Side chain by side chain: a minibinder for an FAD/NAD(P)-binding protein

The target is an FAD/NAD(P)-binding domain-containing protein from Oxalobacteraceae, possibly one domain of a larger chain. The binder is a helical miniprotein of 75 residues.

Target sequence: MEQAEPLDCVVVGAGAAGLTCAIYLARFRRRIAVIDSGASRLLSIPTSHNYPGFAGGIHGDDILQRLRAQATHYGIGVTAGVAEHIERCDDGCFAVTVDRAQWRTRTVILATGVLDVEPTLPDVKRAVAQGCVRYCPICDGYEAIDKKIAVLGRDKSGLAESLFLNHFTADVSLFALHGELRMTDEDRARLARSSVRAVPHTVARLTFDERGAMTVWLDNGQFEHFDVVYVALGTLVNSGLAQMLGASCTDNGELLVDSHQQTSVDGLYAAGDIVAGLNQITVAMGQAAIAATAVHNRLRG

Starting binder: MTEEEIRARLARLRRNRALYRKILAESETDNAMLNAWFARVAPPMKDASKAKKRRVLKYLLYQIEVHIVLYEARL

Predicted complex (target, then binder):
Amino acid sequence: MEQAEPLDCVVVGAGAAGLTCAIYLARFRRRIAVIDSGASRLLSIPTSHNYPGFAGGIHGDDILQRLRAQATHYGIGVTAGVAEHIERCDDGCFAVTVDRAQWRTRTVILATGVLDVEPTLPDVKRAVAQGCVRYCPICDGYEAIDKKIAVLGRDKSGLAESLFLNHFTADVSLFALHGELRMTDEDRARLARSSVRAVPHTVARLTFDERGAMTVWLDNGQFEHFDVVYVALGTLVNSGLAQMLGASCTDNGELLVDSHQQTSVDGLYAAGDIVAGLNQITVAMGQAAIAATAVHNRLRG
Amino acid sequence: MTEEEIRARLARLRRNRALYRKILAESETDNAMLNAWFARVAPPMKDASKAKKRRVLKYLLYQIEVHIVLYEARL
Repeated sequence: MEQAEPLDCVVVGAGAAGLTCAIYLARFRRRIAVIDSGASRLLSIPTSHNYPGFAGGIHGDDILQRLRAQATHYGIGVTAGVAEHIERCDDGCFAVTVDRAQWRTRTVILATGVLDVEPTLPDVKRAVAQGCVRYCPICDGYEAIDKKIAVLGRDKSGLAESLFLNHFTADVSLFALHGELRMTDEDRARLARSSVRAVPHTVARLTFDERGAMTVWLDNGQFEHFDVVYVALGTLVNSGLAQMLGASCTDNGELLVDSHQQTSVDGLYAAGDIVAGLNQITVAMGQAAIAATAVHNRLRG
Repeated sequence: MTEEEIRARLARLRRNRALYRKILAESETDNAMLNAWFARVAPPMKDASKAKKRRVLKYLLYQIEVHIVLYEARL
């Protein structure tokens, strides 16, 4: 792959951030490729109520379909594949490896997102579709107003989500899944200033019945019923490609970027949930617009 | 994606899974394979600590594990 002129940009990931990047870059008339594994987080969203422009909400795969249609309008094809490796070439370009083929490019935008850590629950898809299992209090805490809710935590993320949800309902119970919650003295002080109830027993299992009732079963043989269970088990950030290039990240692997969405690696940009910050579709799209514009301006000189 | 394309990707993912598991296992007592892999594959990290190299490789392995499950479910 030594003689072809490099692409202007390779976009890795074709969720909200990646497709927005591609649309912007195509309208800037840049030569791009979009590479995607097909595992978009949008496909797991039954309905988004805080995505603007849709008063009744919008299904996550409808968002994805609309973005794909817009990208297709500008002649953008999505190459199905897993980007397995990115290396810096001697001439300052990148080589992105997909299915034993290499794509040479002047810049890269990583929009590979995150994966939610899921609990074991046989009917989890139905529970999510009915709004009885949720992952994102910012997305749907409004739909928890006055409900009896459980938060399944590990480490500090469960406490933060419980305190956030306490704004919408006084009836918040925080549980540990697979062990005990790890709380500092500061964490305990924050908890004490709230109406959140920290349950001292480990969750043994969850059940979801035909009527939509969520039950938390404890390791002491007790159980409690809830209207909604929020899962706060964390995320797995899909930043390994950037980390192998030496990009700076948080302890959880979230990429650190400047005001132009550039990582600590020159010419490597990131947008969406892979970036440290707020994990929301609208933020991802805004970051994508910034990243794509920065790439275009970089290439203009 | 066709079933053939999915199976080809699974084969590559499974090969990388086996390789990363071997590197991690050997690095508990001997860093030579870990260091050689990072020097060849990720030169910006060649001088990173053993702990940093292992953490990145564990991230990569876990991502591979998840993607294998996702692709298997599409068959």

The site takes in the target's stretch from T235 to G246, which runs through strand, loop and helix, along with nearby residues such as V82, E84, H85 and L115. All structures and binding effects here are computed estimates that only experiments could confirm.

Each variant is made from the best design so far, the incumbent, and compared with it. The first incumbent is the starting binder, which has no reliable predicted position on the target.

1. What does M45S do in the binder's loop? With the starting pose uncertain, the methionine has no contacts to go by. The variant scores below the incumbent and is set aside. It has no dependable pose either, so contacts cannot explain the drop.

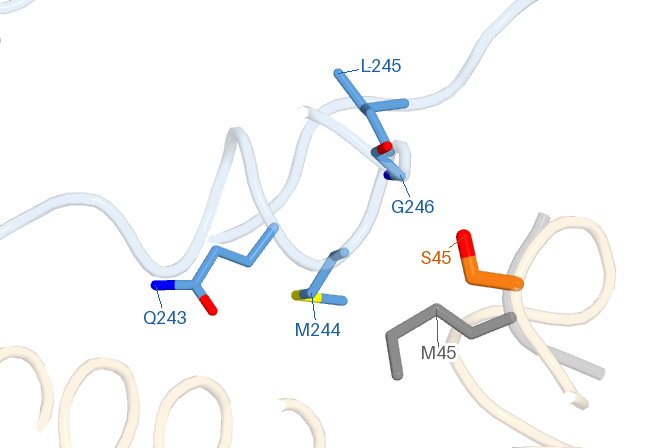
M45S near target residues Q243, M244, L245 and G246, with the old side chain gray, the new one orange and the target's residues blue. These views use one predicted model apiece and draw its polar contacts as dashes; some don't hold up in repeat predictions, and the text doesn't count them.

2. How does A42L, in the same loop, fare? Again, no partners can be assigned to the original residue. The edit is predicted to be harmful, and alanine stays. The binder's placement remains uncertain, which leaves the cause open.

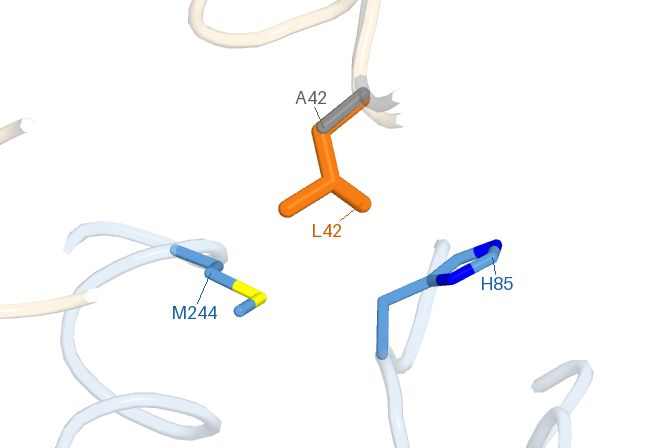
A42L beside target residues H85 and M244.

3. What happens when Q63E turns an amide into an acid on the binder's third helix? The glutamine has no trustworthy contacts. This variant is expected to be a far stronger binder and becomes the incumbent. It takes up a well-defined pose, with E63 resting against target L236. Glutamate and glutamine are nearly the same size, so the gain probably comes from charge or hydrogen bonding, though touching a leucine does not explain it.

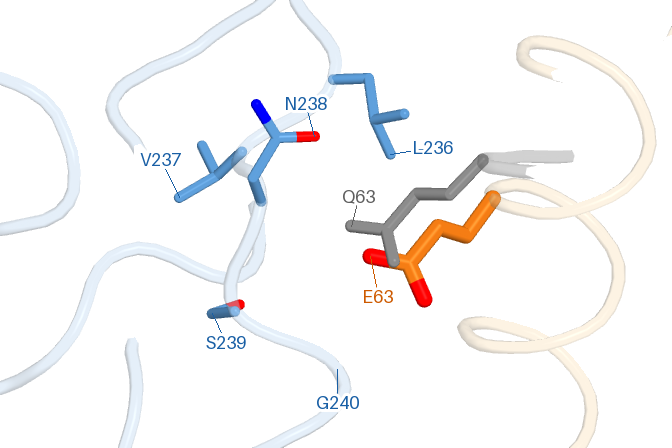
Q63E alongside the target stretch from L236 to G240.

4. Does V56S matter, earlier in that helix? In the new incumbent, the valine lies against target Q243. The variant scores far below it, and the pose becomes uncertain again. Serine is smaller, more polar and a poor helix former, so it may remove packing that steadies the interface or the binder's own fold.

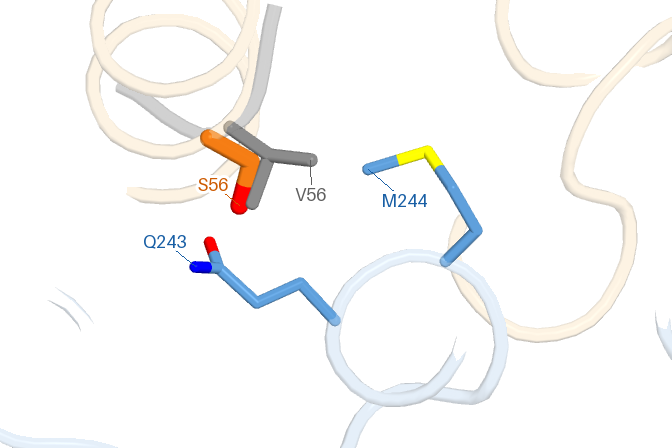
V56S with target residues Q243 and M244.

5. What about reversing a charge on the first helix with R9E? The arginine leans on target V82 and E84 and forms a salt bridge with the latter. The edit is predicted to be very harmful. No clear pose survives, plausibly because an attraction to E84 has become a repulsion between two acids.

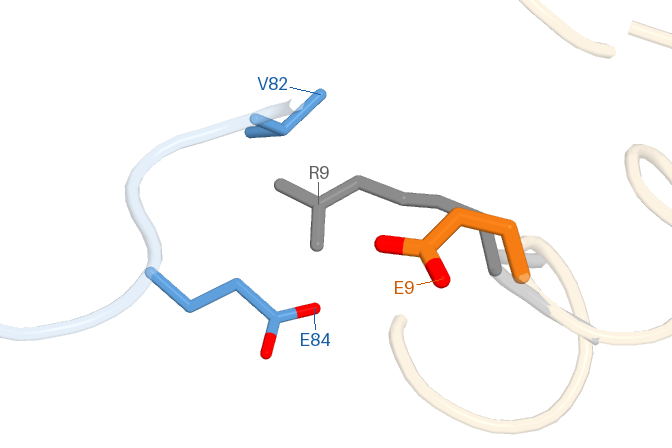
R9E next to target residues V82 and E84.

6. How does an aromatic ring behave in E63F? The glutamate it replaces sits against target L236. The result is expected to be a much weaker binder. The pose shifts, and F63 meets target V82 and N238. Binder R9 loses its V82 contact and its salt bridge to E84, while binder Y59 loses its hydrogen bond to the target's V237 backbone. New contacts with target A80, D99 and Q243 apparently do not compensate. The ring seems to favor a different, poorer arrangement.

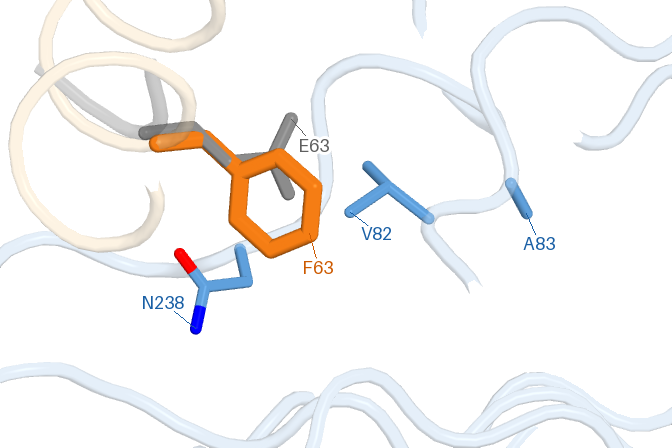
E63F with target residues V82, A83 and N238.

7. What does A42W bring to the loop? In the incumbent, the small alanine nestles against target M244. Tryptophan scores far below it, and the binder can no longer be placed with confidence. A likely reading is that a space suited to a methyl group cannot take an indole ring, which would also fit the earlier leucine result.

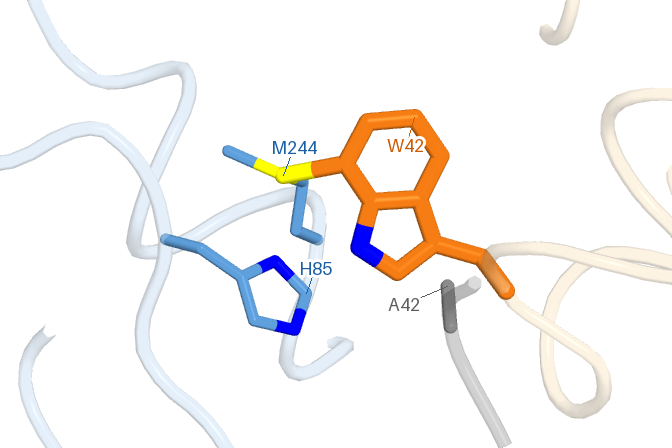
A42W near target residues H85 and M244.

8. And what of A42E, which puts a charge there? The edit replaces the same alanine on target M244. It too is predicted to be very harmful, and it leaves no settled pose. Glutamate adds both bulk and charge beside a nonpolar side chain. Since aliphatic, aromatic and acidic replacements all lose to alanine, size is the simplest shared explanation.

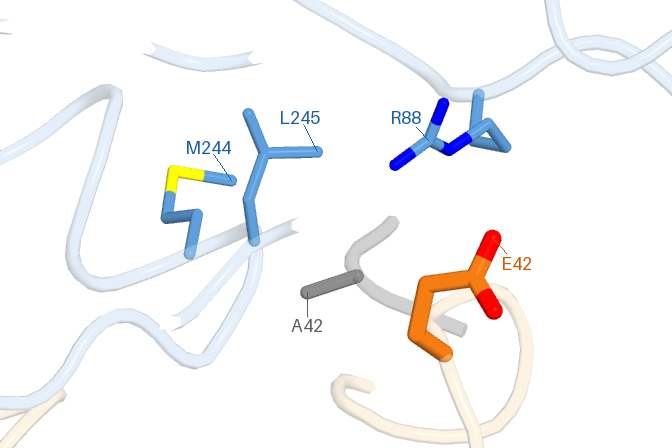
A42E with target residues R88, M244 and L245.

9. What follows from M45F+Y59S? Binder M45 touches target M244 and G246. Binder Y59 lies against target L236, Q243 and G253 and hydrogen bonds to the backbone of V237. The pair scores far below the incumbent, with no reliable pose. Losing so well-connected a tyrosine is a plausible cause, but phenylalanine might also fit poorly, and the two effects cannot be separated.

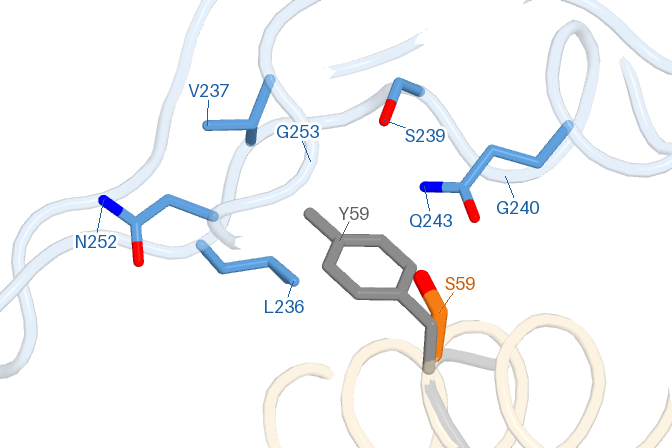
Y59S among target residues including L236, V237, Q243 and G253.

10. How does M45L compare? The methionine, as before, contacts target M244 and G246. The variant is expected to be a stronger binder, so M45L joins Q63E in the incumbent. Leucine keeps both partners, although binder V56 loses its contact with target Q243. Being branched and less flexible, leucine may fill the same space while giving up less freedom of motion.

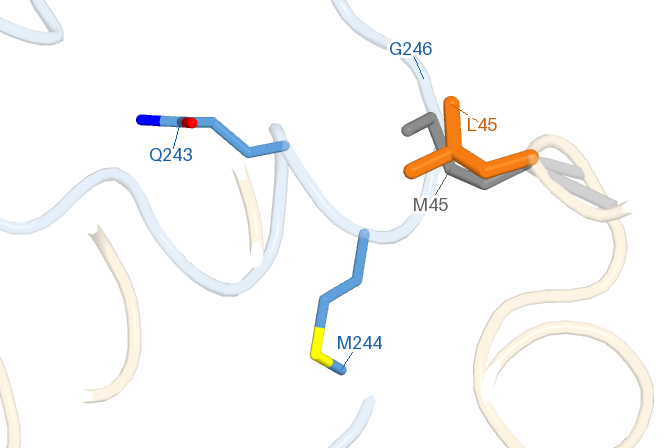
M45L beside target residues Q243, M244 and G246.

11. What is the effect of L60H on the third helix? This leucine covers target G240 and M244. The edit is predicted to be strongly harmful. Histidine keeps the M244 contact but loses G240. Elsewhere, binder R12, W37 and V56 pick up target D99, M244 and Q243 respectively, so added contacts alone do not make a better design. A flat, polar ring probably matches this patch less well than leucine does.

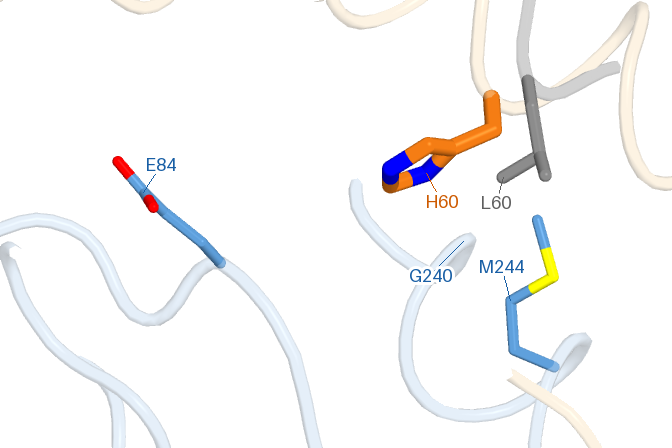
L60H with target residues E84, G240 and M244.

12. What about the opposite exchange, H67L, further along the helix? The histidine only grazes target L115, L236 and N238. Leucine scores below the incumbent and makes no lasting contact with the target. Even a light touch from the ring may be useful, though such faint contacts give little basis for an explanation.

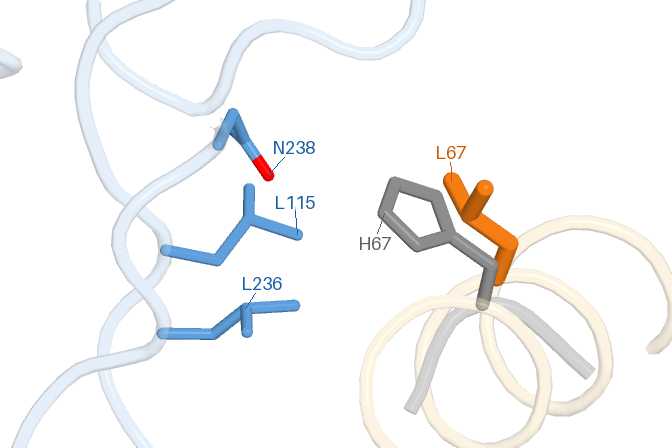
H67L near target residues L115, L236 and N238.

13. How does the loop respond to L45T? The incumbent's leucine rests on target M244 and G246. A much weaker binder is expected. Threonine merely brushes the target from Q243 to G246, even as binder W37 gains M244 and binder V56 regains Q243. It is probably too short and polar to fill the space, which is consistent with the earlier serine result.

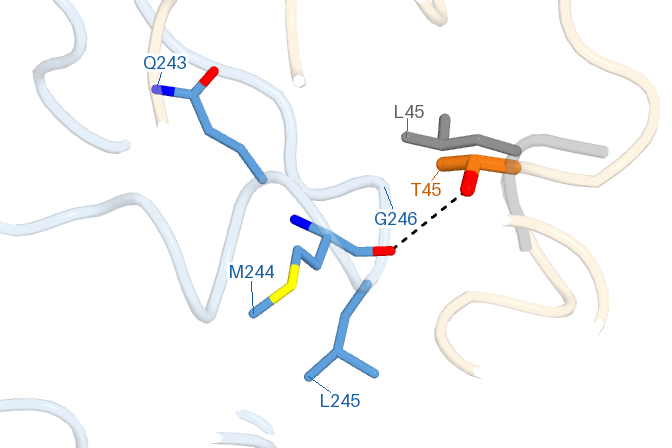
L45T alongside target residues Q243, M244, L245 and G246.

14. What happens when R9K+R12K swaps one positive side chain for another? Both arginines lie against target E84 and form salt bridges with it, and R9 also touches target V82. The double edit is predicted to be harmful. K12 retains a salt bridge to E84, but K9 only skims target D99. Arginine's broad, flat tip may offer packing and hydrogen bonding that charge alone cannot, though neither edit is tested separately.

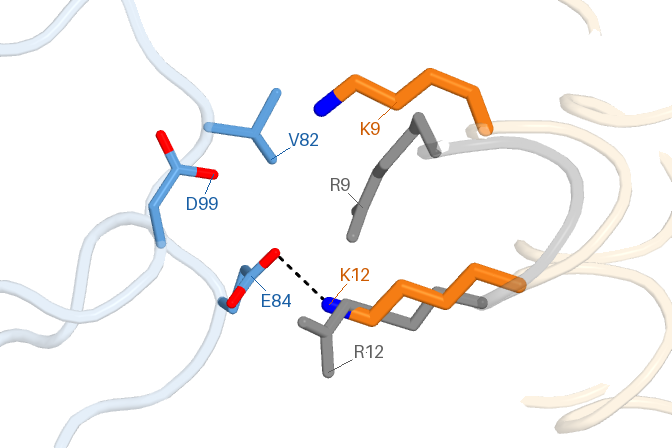
R9K+R12K with target residues V82, E84 and D99.

15. Where does T29S+V41K land? Binder T29, on the first helix, has no regular target partner, while V41, on the second, lightly touches target H85 and M244. The pair is predicted to be harmless, scoring about level with the incumbent, and is not carried forward. S29 still has no partner and K41 makes the same glancing contacts, while binder W37 gains target M244. Neither edited side chain seems to bear much of the interface.

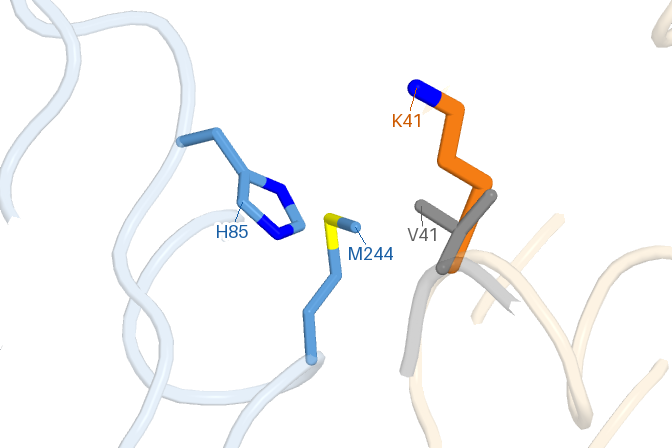
V41K next to target residues H85 and M244.

16. What do two tyrosines do in V41Y+L70Y? The valine just reaches target H85 and M244, and L70, on the third helix, has no consistent target contact. This variant scores above the incumbent and replaces it. Y41 makes a backbone hydrogen bond with target H85, Y70 settles against target A39, and binder W37 meets target M244. The larger rings may extend the interface at its edges, but neither can be credited alone.

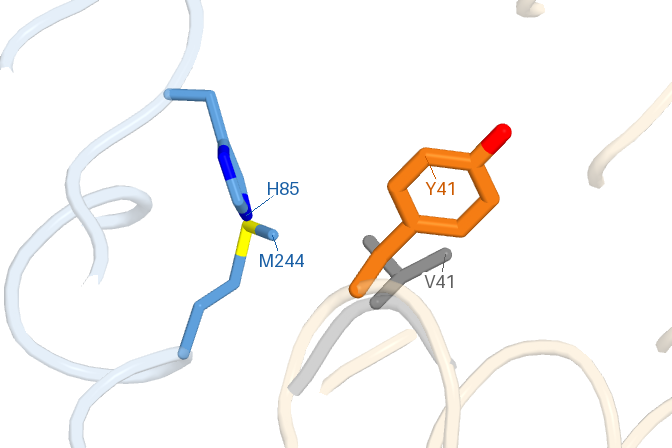
V41Y beside target residues H85 and M244.

The best design overall carries V41Y+M45L+Q63E+L70Y. It scores far above the start and has a confidently predicted interface.

Final binder: MTEEEIRARLARLRRNRALYRKILAESETDNAMLNAWFARYAPPLKDASKAKKRRVLKYLLYEIEVHIVYYEARL

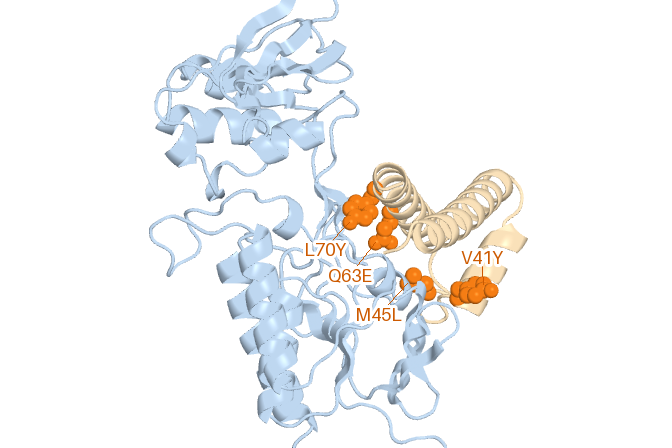
The whole final complex, with the target pale blue, the binder pale orange and the side chains that differ from the start as orange spheres.

What does this target want from a binder? The predictions favor a helix laid along target L236 to M244. On that helix, they favor a tyrosine at binder position 59 that both packs and hydrogen bonds to the target's V237 backbone, and a leucine at 60 over target G240 and M244. Position 63 does best with glutamate, which in the final model touches target L236 and hydrogen bonds to the backbone of G240. Valine at 56 and histidine at 67 each outscore the replacement tried.

In the binder's loop, the predictions favor a small alanine at 42 and a nonpolar leucine at 45, both against target M244. On the first helix, they favor arginines at 9 and 12, which in the final model supply packing on target V82 and a salt bridge to target E84 respectively. Tyrosines at binder positions 41 and 70 are predicted to help as a pair.

On the same evidence, a binder should avoid bulk at 42, short polar side chains at 45 and 56, an acid at 9, histidine at 60 and phenylalanine at 63.